# Mutational analysis of a nanobody designed against immunity protein 8

The target is immunity protein 8 of a polymorphic toxin system from Burkholderiaceae, possibly a single domain of it. The site spans strands, loops and short helical stretches, and mixes acidic and aromatic side chains with a few arginines.

Target sequence: MKAIVKSMWVDSPTIELDSYVPDNAENFSLWIEVRVGPDDSVGVDDYRVLVCTPEWLRQNVWEPQWGRHMLIVRGYDRAAIETCVRDYIAGCTGDEWGVVAKKIARNLSWEFEDYQN

Starting nanobody (VHH) sequence: QVQLVESGGGLVQAGGSLRLSCAASGRTDIIKAMGWFRQAPGKEREFVAVVDWQFGLTDYAHSVKGRFTISRDNAKNTVYLQMNSLKPEDTAVYYCAVKSFESKNRGDLYWGQGTQVTVSS

Predicted complex (target, then binder):
Amino acid sequence: MKAIVKSMWVDSPTIELDSYVPDNAENFSLWIEVRVGPDDSVGVDDYRVLVCTPEWLRQNVWEPQWGRHMLIVRGYDRAAIETCVRDYIAGCTGDEWGVVAKKIARNLSWEFEDYQN
Amino acid sequence: QVQLVESGGGLVQAGGSLRLSCAASGRTDIIKAMGWFRQAPGKEREFVAVVDWQFGLTDYAHSVKGRFTISRDNAKNTVYLQMNSLKPEDTAVYYCAVKSFESKNRGDLYWGQGTQVTVSS
Repeated sequence: MKAIVKSMWVDSPTIELDSYVPDNAENFSLWIEVRVGPDDSVGVDDYRVLVCTPEWLRQNVWEPQWGRHMLIVRGYDRAAIETCVRDYIAGCTGDEWGVVAKKIARNLSWEFEDYQN
Repeated sequence: QVQLVESGGGLVQAGGSLRLSCAASGRTDIIKAMGWFRQAPGKEREFVAVVDWQFGLTDYAHSVKGRFTISRDNAKNTVYLQMNSLKPEDTAVYYCAVKSFESKNRGDLYWGQGTQVTVSS
């Protein structure tokens, strides 16, 4: 069973992923929503990843924390970010979706993981 | 266009069990996940459990893990919450919720009317 990225977006009323440009390409963070499913069916699960730079981390993370669900980049490059995410998802394979989903969750946050209302 | 009807709430003594049900109707083709939230008096609504509709993956709030079990019946468009080893702290209105494939925002949920669960000491 193979996973593919079916869409990516930003959960924001004012930001569109296709037109997003950070004020400083080397100092930003962005949660990207990633819709993933089997390549041969209409089923999907949603995940997200925090794309951020070392300078953003230096300015915004003051206490120790686990670096889960982060994609650390030297600077904003949408094509490179998209390729990295798609390549990671394409490498998540297994006999059933539960196995694939666990592999995805090693680096991306499942929509309902630690869900807070 | 998704309507949710909860049932199974009631009064139970501490240590007891209840099973909640929530049936979805209308646009059930858009169901991505179903779950339960609860709201105790004077507190904010909090997450309890979720099951993704297509693959059956589950997650739970830490406070209920090991005591509550969520399950689904896709044929009936129904989600269940088996609540065991109930504590007075579990007293709340329990709300069924649906996340739609058509929604992009995490907070865009369809909500039921709620069912009262009261756990007496």

Numbering is sequential along each chain, without an antibody numbering scheme. All structures and outcomes are computed rather than measured, so every effect on binding is a prediction. Each step mutates the nanobody and is compared with the parent, the best design so far. The first parent has no reliably modeled binding pose.

## Step 1

Gln54 to Ser in CDR2, with Phe101 to Leu and Lys104 to Arg in CDR3, ranks better and becomes the parent. A defined pose emerges. Ser54 rests against target Gly43, and the Leu101 backbone hydrogen-bonds to target Arg35. Arg104 meets target Trp9 through packing and a backbone hydrogen bond, and forms a salt bridge with target Glu16. The mutations share the credit.

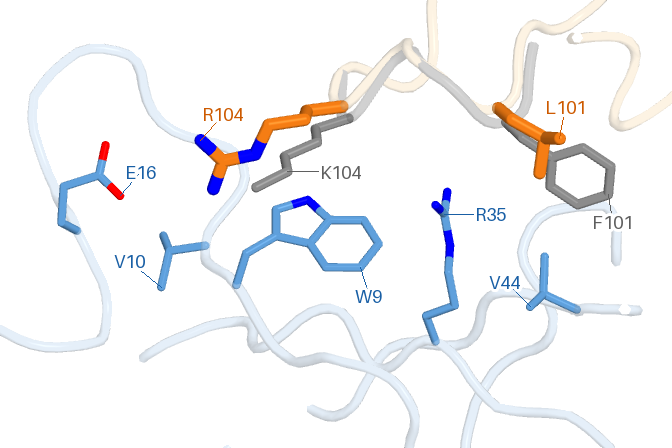
Lys104 to Arg and Phe101 to Leu near target Trp9, Glu16 and Arg35, with old side chains gray, new ones orange and target residues blue. Only one of the repeated predictions is pictured each time, with dashes for its possible hydrogen bonds; the description keeps to bonds found in a majority of the models.

## Step 2

With Lys32 to Leu in CDR1 and Phe55 to Gln in CDR2, the design ranks far worse and is discarded. No reliable pose remains. In the parent, Lys32 forms salt bridges with target Asp46 and Glu111, while Phe55 covers target Pro38, Gly43, Val44, Asp45 and Trp97. Leucine cannot pair with acids and glutamine poorly replaces a hydrophobic ring, so either loss could be responsible.

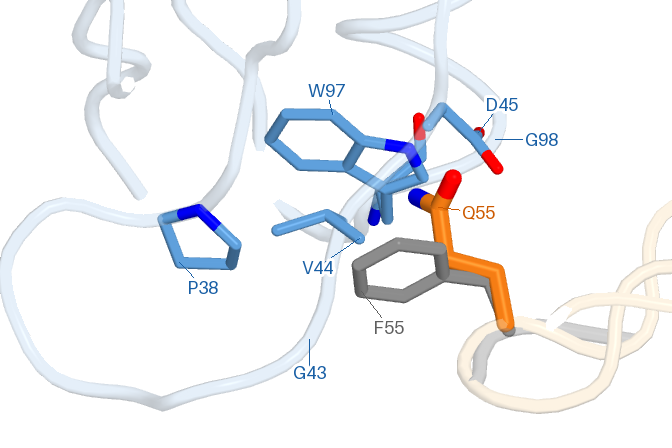
Phe55 to Gln, laid onto the parent's pose, near target Pro38, Val44 and Trp97.

## Step 3

Asp52 to Asn in CDR2 and Asn105 to Arg in CDR3 together rank better, and both are kept. Asp52 sits close to the like charge of target Asp45, whereas neutral Asn52 hydrogen-bonds to that residue and to the target Val44 backbone. Arg105 lies against target Asp11, which Asn105 only grazes. Both mutations plausibly suit an acidic surface.

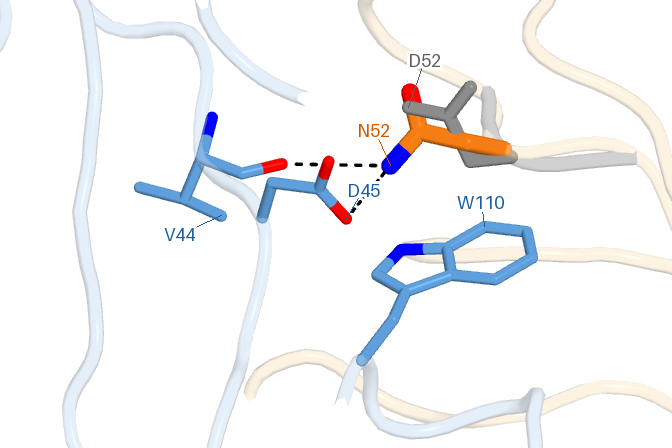
Asp52 to Asn near target Val44, Asp45 and Trp110.

## Step 4

Thr58 to Trp in CDR2, with Arg104 to Leu and Arg106 to Ser in CDR3, ranks far worse; the parent stands. Position 58 makes no lasting target contact either way, and Leu104 keeps the contacts with target Trp9. The conspicuous loss is at 106, where arginine forms salt bridges with target Glu33 and Asp114 and hydrogen-bonds to the target backbone from Ser109 to Glu111. Short Ser106 bonds only to target Asp11.

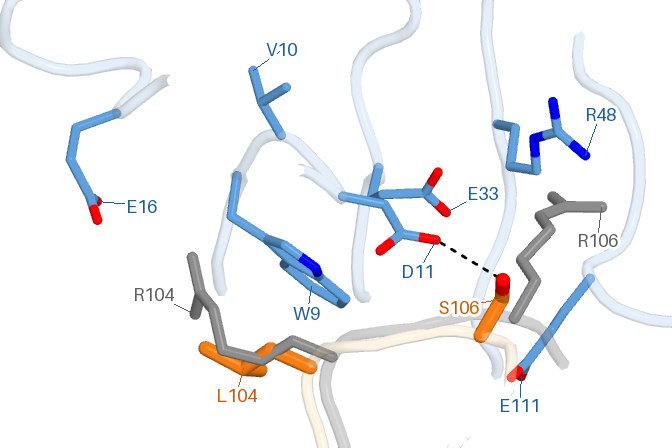
Arg106 to Ser and Arg104 to Leu near target Trp9, Asp11, Glu33 and Glu111.

## Step 5

Lys32 to His, made alone in CDR1, ranks better and is carried forward. Lysine pairs with target Asp46 and Glu111 but also lies near the positive charge of target Arg35. Histidine hydrogen-bonds to both acids and still touches target Val44. Being mostly neutral, it probably satisfies these partners without the repulsion.

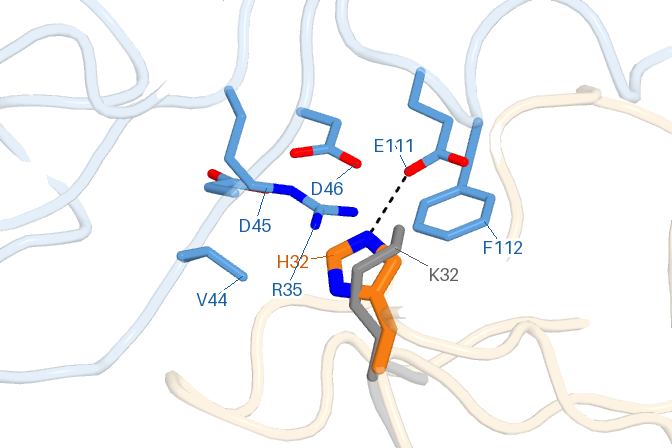
Lys32 to His near target Arg35, Val44, Asp46 and Glu111.

## Step 6

The variant carrying Val50 to Asp in CDR2 and Arg104 to Ser in CDR3 ranks far worse and is dropped. Position 50 still contacts target Phe112, and 104 still contacts target Trp9, but binder Tyr60 loses its backbone hydrogen bond to target Gln116. Pressing a carboxylate against a phenyl ring is probably costly, as may be removing a positive charge near target Glu16.

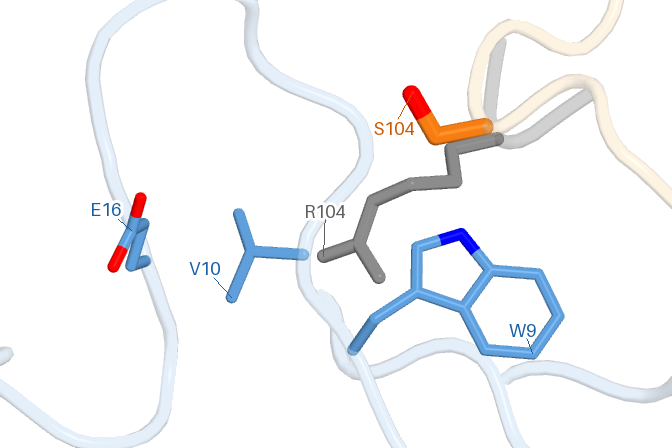
Arg104 to Ser near target Trp9, Val10 and Glu16.

## Step 7

Arg104 to Lys, Arg105 to Gly and Arg106 to Trp, all in CDR3, rank worse and are not kept. Lys104 preserves the contacts with target Trp9, but Gly105 gives up a salt bridge with target Asp11. Trp106 leans on target Tyr115 and loses arginine's hydrogen bonds and its salt bridge with target Asp114. Aromatic packing apparently does not make up for the lost polar contacts.

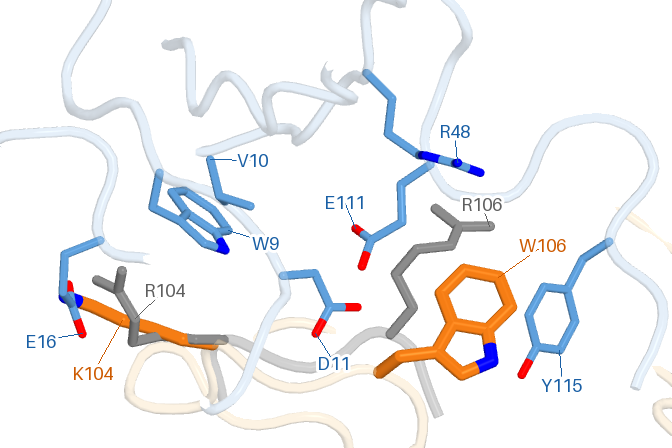
Arg106 to Trp and Arg104 to Lys near target Trp9, Asp11, Glu111 and Tyr115.

## Step 8

Combining His32 to Tyr in CDR1 with Leu101 to Ala and Arg104 to Asn in CDR3 ranks far worse, leaving the parent unchanged. Tyr32 extends its packing to target Asp45, Asp46 and Phe112, while Ala101 and Asn104 retain their backbone bonds to target Arg35 and Trp9, respectively. The contacts do not explain the decline.

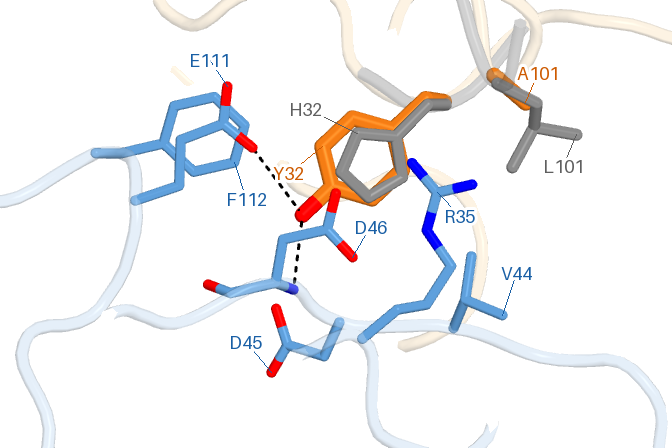
His32 to Tyr and Leu101 to Ala near target Arg35, Val44, Asp46 and Phe112.

## Step 9

Leu57 to Phe in CDR2, plus Leu101 to Ile and Arg106 to Tyr in CDR3, ranks far worse and is set aside. Phe57 settles against target Gly98 and Ala101, which leucine only brushes, and binder Ile101 keeps the backbone bond to target Arg35. Tyr106 touches target Arg48 and Glu111 but cannot form the salt bridge with target Asp114, again suggesting that this position prefers arginine.

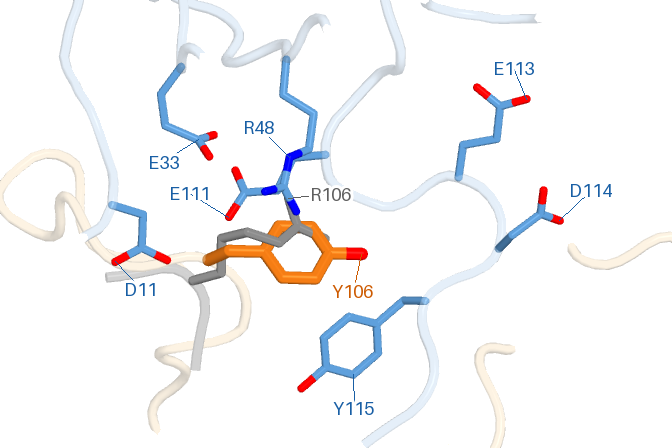
Arg106 to Tyr near target Asp11, Arg48, Glu111 and Asp114.

## Step 10

With Ser54 to Asn and Phe55 to Ala in CDR2 and Leu101 to Ala in CDR3, the design ranks far worse and is discarded. It cannot be placed reliably on the target. In the parent, Ser54 hydrogen-bonds to the target Val44 backbone and Phe55 spans the patch around target Pro38 and Trp97. As in step 2, the pose disappears along with the ring, suggesting an anchor, though neither step isolates it.

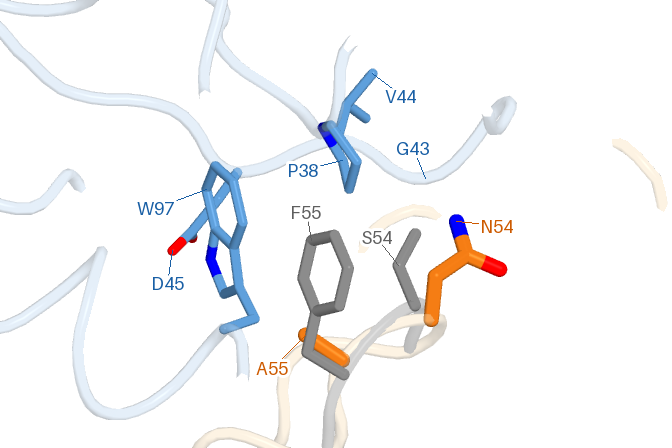
Phe55 to Ala and Ser54 to Asn, laid onto the parent's pose, near target Pro38, Gly43, Val44 and Trp97.

## Step 11

Asn52 to Leu and Asp59 to Ala, both in CDR2, rank about level with the parent, which is retained. Leu52 trades hydrogen bonds to target Val44 and Asp45 for packing on the latter. Ala59 still touches target Trp110 and Gln116 but no longer hydrogen-bonds to the glutamine. These bonds seem replaceable, so avoiding a negative charge at 52 may matter more than bonding there.

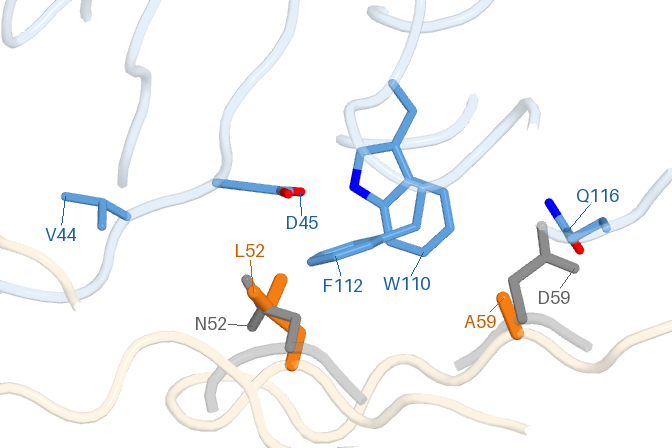
Asp59 to Ala and Asn52 to Leu near target Asp45, Trp110 and Gln116.

## Step 12

The CDR2 pair Ser54 to Gly and Phe55 to Tyr ranks far worse and is dropped. Gly54 loses serine's contacts with target Gly43 and Val44. Tyr55 keeps most of the ring's packing and bonds to the target Gly43 backbone, but leaves target Asp45. A more flexible loop or a poorly accommodated hydroxyl could account for the result.

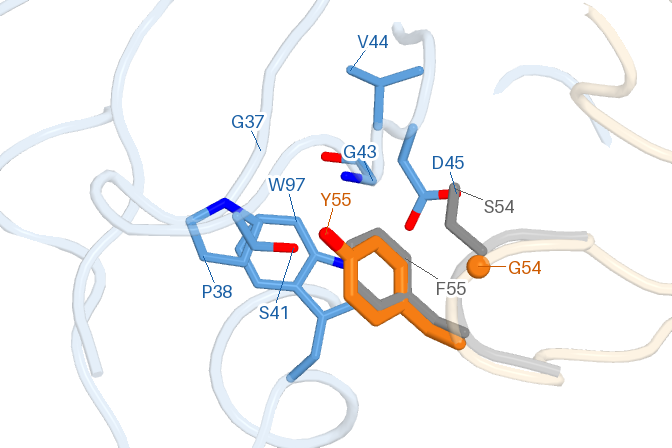
Phe55 to Tyr and Ser54 to Gly near target Pro38, Gly43, Val44 and Trp97.

## Step 13

Ile30 to Ser and His32 to Lys in CDR1, with Arg105 to Asn in CDR3, rank far worse; the parent stays. Neither residue at 30 holds a target contact. Lys32 regains its salt bridges but also its proximity to target Arg35, reversing step 5. Asn105 still touches target Asp11 without the salt bridge, which probably adds to the cost.

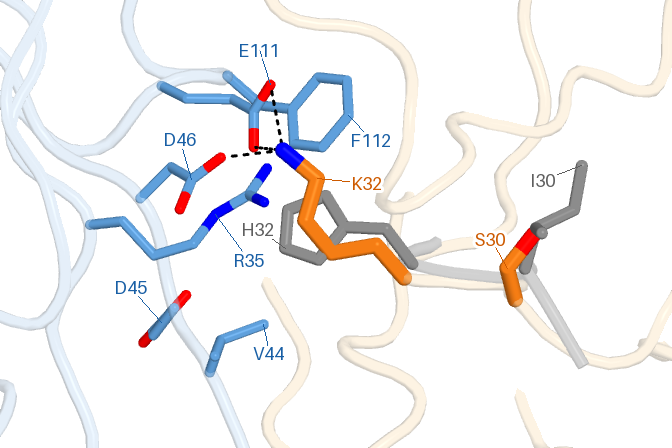
His32 to Lys and Ile30 to Ser, shown with target Arg35, Asp46 and Glu111.

## Step 14

On its own, Leu101 to Tyr in CDR3 ranks worse and is not kept. Tyrosine gains packing against target Val44, but the backbone hydrogen bond to target Arg35 disappears. The larger ring may push the loop out of position, since Ala and Ile both preserve that bond.

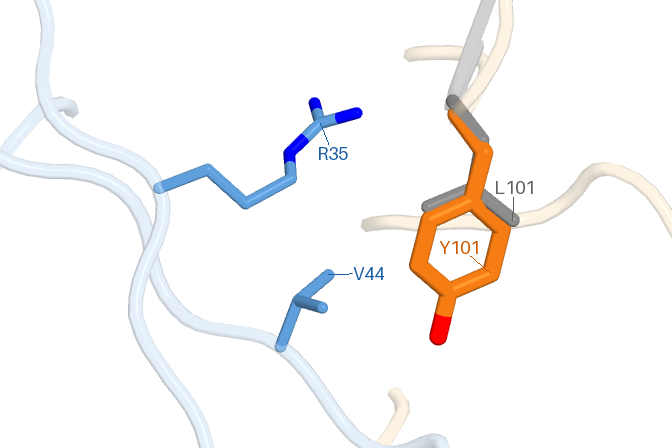
Leu101 to Tyr near target Arg35 and Val44.

## Step 15

Ile30 to Ser and Ala33 to Tyr in CDR1, with Glu102 to Asp in CDR3, rank better and become the parent. Positions 30 and 102 have no steady contact with the target before or after. Whereas Ala33 touches only target Phe112, Tyr33 also lies against target Trp110 and Glu111, and hydrogen-bonds to target Asp45 and the Asp46 backbone. Although binder His32 loses its bond to target Glu111, the tyrosine is the likeliest source of the gain; no variant tests it alone.

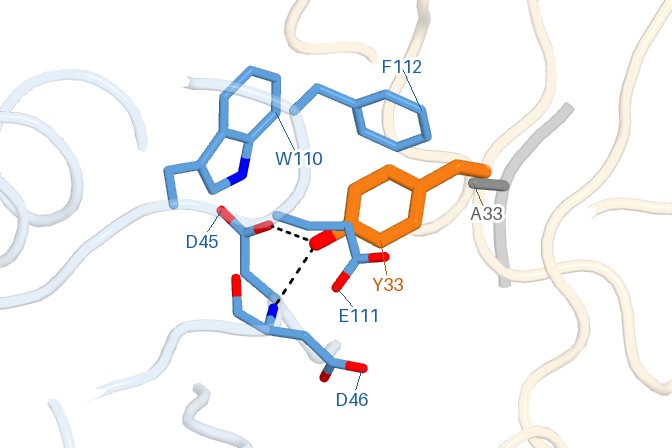
Ala33 to Tyr near target Asp45, Asp46, Trp110 and Phe112.

## Step 16

With His32 to Trp in CDR1 and Leu109 to Trp in CDR3, the design ranks far worse and is discarded. Trp32 exchanges a hydrogen bond to target Asp46 for one to the target Val44 backbone. Trp109 stays on target Phe112 and adds a bond to target Tyr115. Binder Tyr33, however, loses its bond to target Asp46 and its packing on target Trp110 and Glu111, suggesting that the added bulk displaces it.

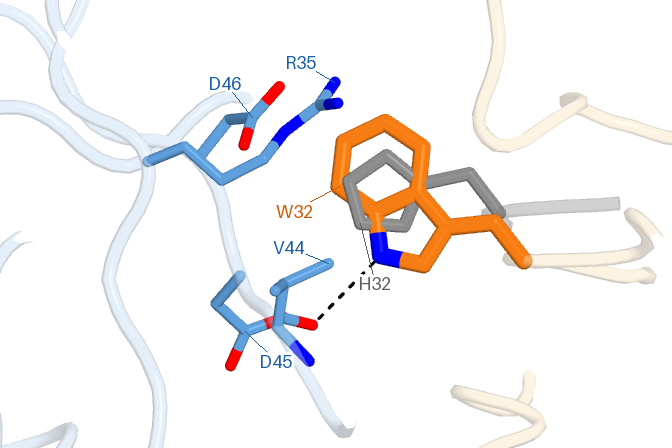
His32 to Trp near target Arg35, Val44, Asp45 and Asp46.

## Step 17

Asn52 to Asp in CDR2, with Arg104 to Lys and Arg105 to Asn in CDR3, ranks far worse, so the parent remains. Asp52 replaces hydrogen bonds with a like charge beside target Asp45. Lys104 and Asn105 lose the salt bridges to target Glu16 and Asp11, respectively. Each mutation plausibly weakens the electrostatic match.

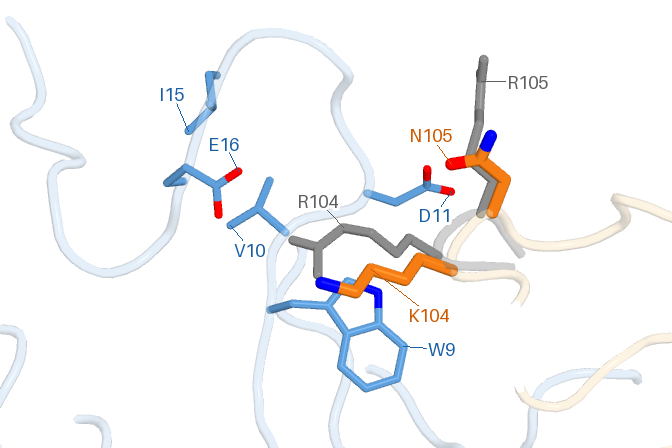
Arg104 to Lys and Arg105 to Asn near target Trp9, Asp11 and Glu16.

## Step 18

The combination of Ser54 to Ile in CDR2 and Leu109 to Lys in CDR3 ranks far worse and is set aside. Ile54 still touches target Gly43 but lacks the hydroxyl to bond with the target Val44 backbone. Lys109 bonds to target Tyr115, yet places a charged residue against target Phe112. Binder His32 and Tyr33 also lose their bonds to target Asp46, hinting at a wider shift.

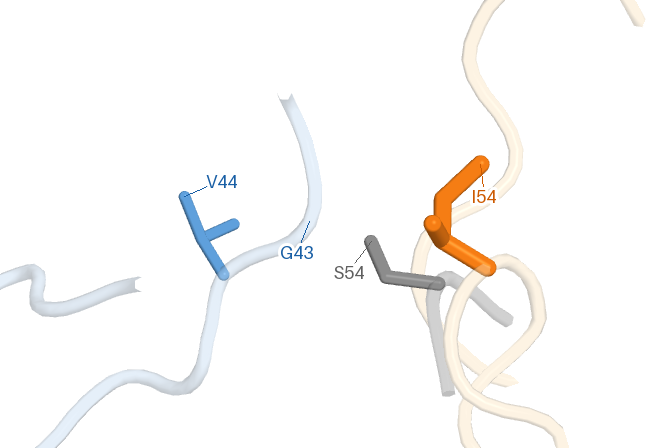
Ser54 to Ile near target Gly43 and Val44.

## Step 19

Val50 to Pro and Asp59 to Gly, both in CDR2, rank far worse and are not kept. Pro50 retains target Phe112 but loses target Trp110. Gly59 also leaves that tryptophan and only skims target Gln116. Because Ala59 appears tolerated in step 11, lost packing or a distorted backbone is a likelier cause than the missing hydrogen bond.

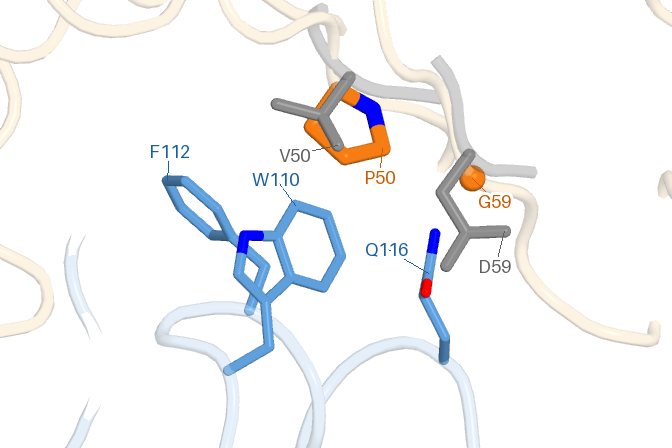
Val50 to Pro and Asp59 to Gly near target Trp110, Phe112 and Gln116.

## Final design

The best design is the one from step 15, which also carries the mutations of steps 1, 3 and 5. It ranks far better than the start, and its interface is predicted with confidence.

Final nanobody sequence: QVQLVESGGGLVQAGGSLRLSCAASGRTDSIHYMGWFRQAPGKEREFVAVVNWSFGLTDYAHSVKGRFTISRDNAKNTVYLQMNSLKPEDTAVYYCAVKSLDSRRRGDLYWGQGTQVTVSS

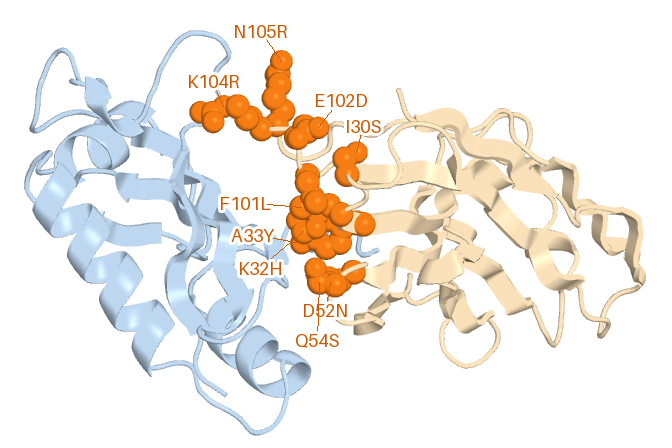
The final complex, with the target pale blue, the nanobody pale orange and side chains that differ from the start as orange spheres.

## What the target wants from a binder

The predictions favor arginines at binder positions 104, 105 and 106, facing target Glu16, Asp11 and Asp114, respectively. Around target Val44, Asp45 and Asp46 they favor neutral hydrogen-bonding residues: His32, Tyr33, Ser54 and Asn52, though Leu appears tolerated at 52.

Nonpolar contact is modeled in two main areas. Binder Phe55 covers target Pro38, Gly43, Val44 and Trp97, with binder Leu57 alongside. Binder Tyr33, Val50 and Leu109 meet the Trp110 and Phe112 surface of the target, while framework Phe37 and Phe47 rest on target Tyr115. At binder position 101, Leu is preferred to Tyr and keeps the backbone bond to target Arg35.

The predictions disfavor an acid at binder position 52, lysine or large aromatics at 32, charge or proline at 50, and replacement of Ser54, Phe55, Leu109 or the three arginines. Only His over Lys at 32 and Leu over Tyr at 101 rest on single mutations; the other preferences are inferred from combinations.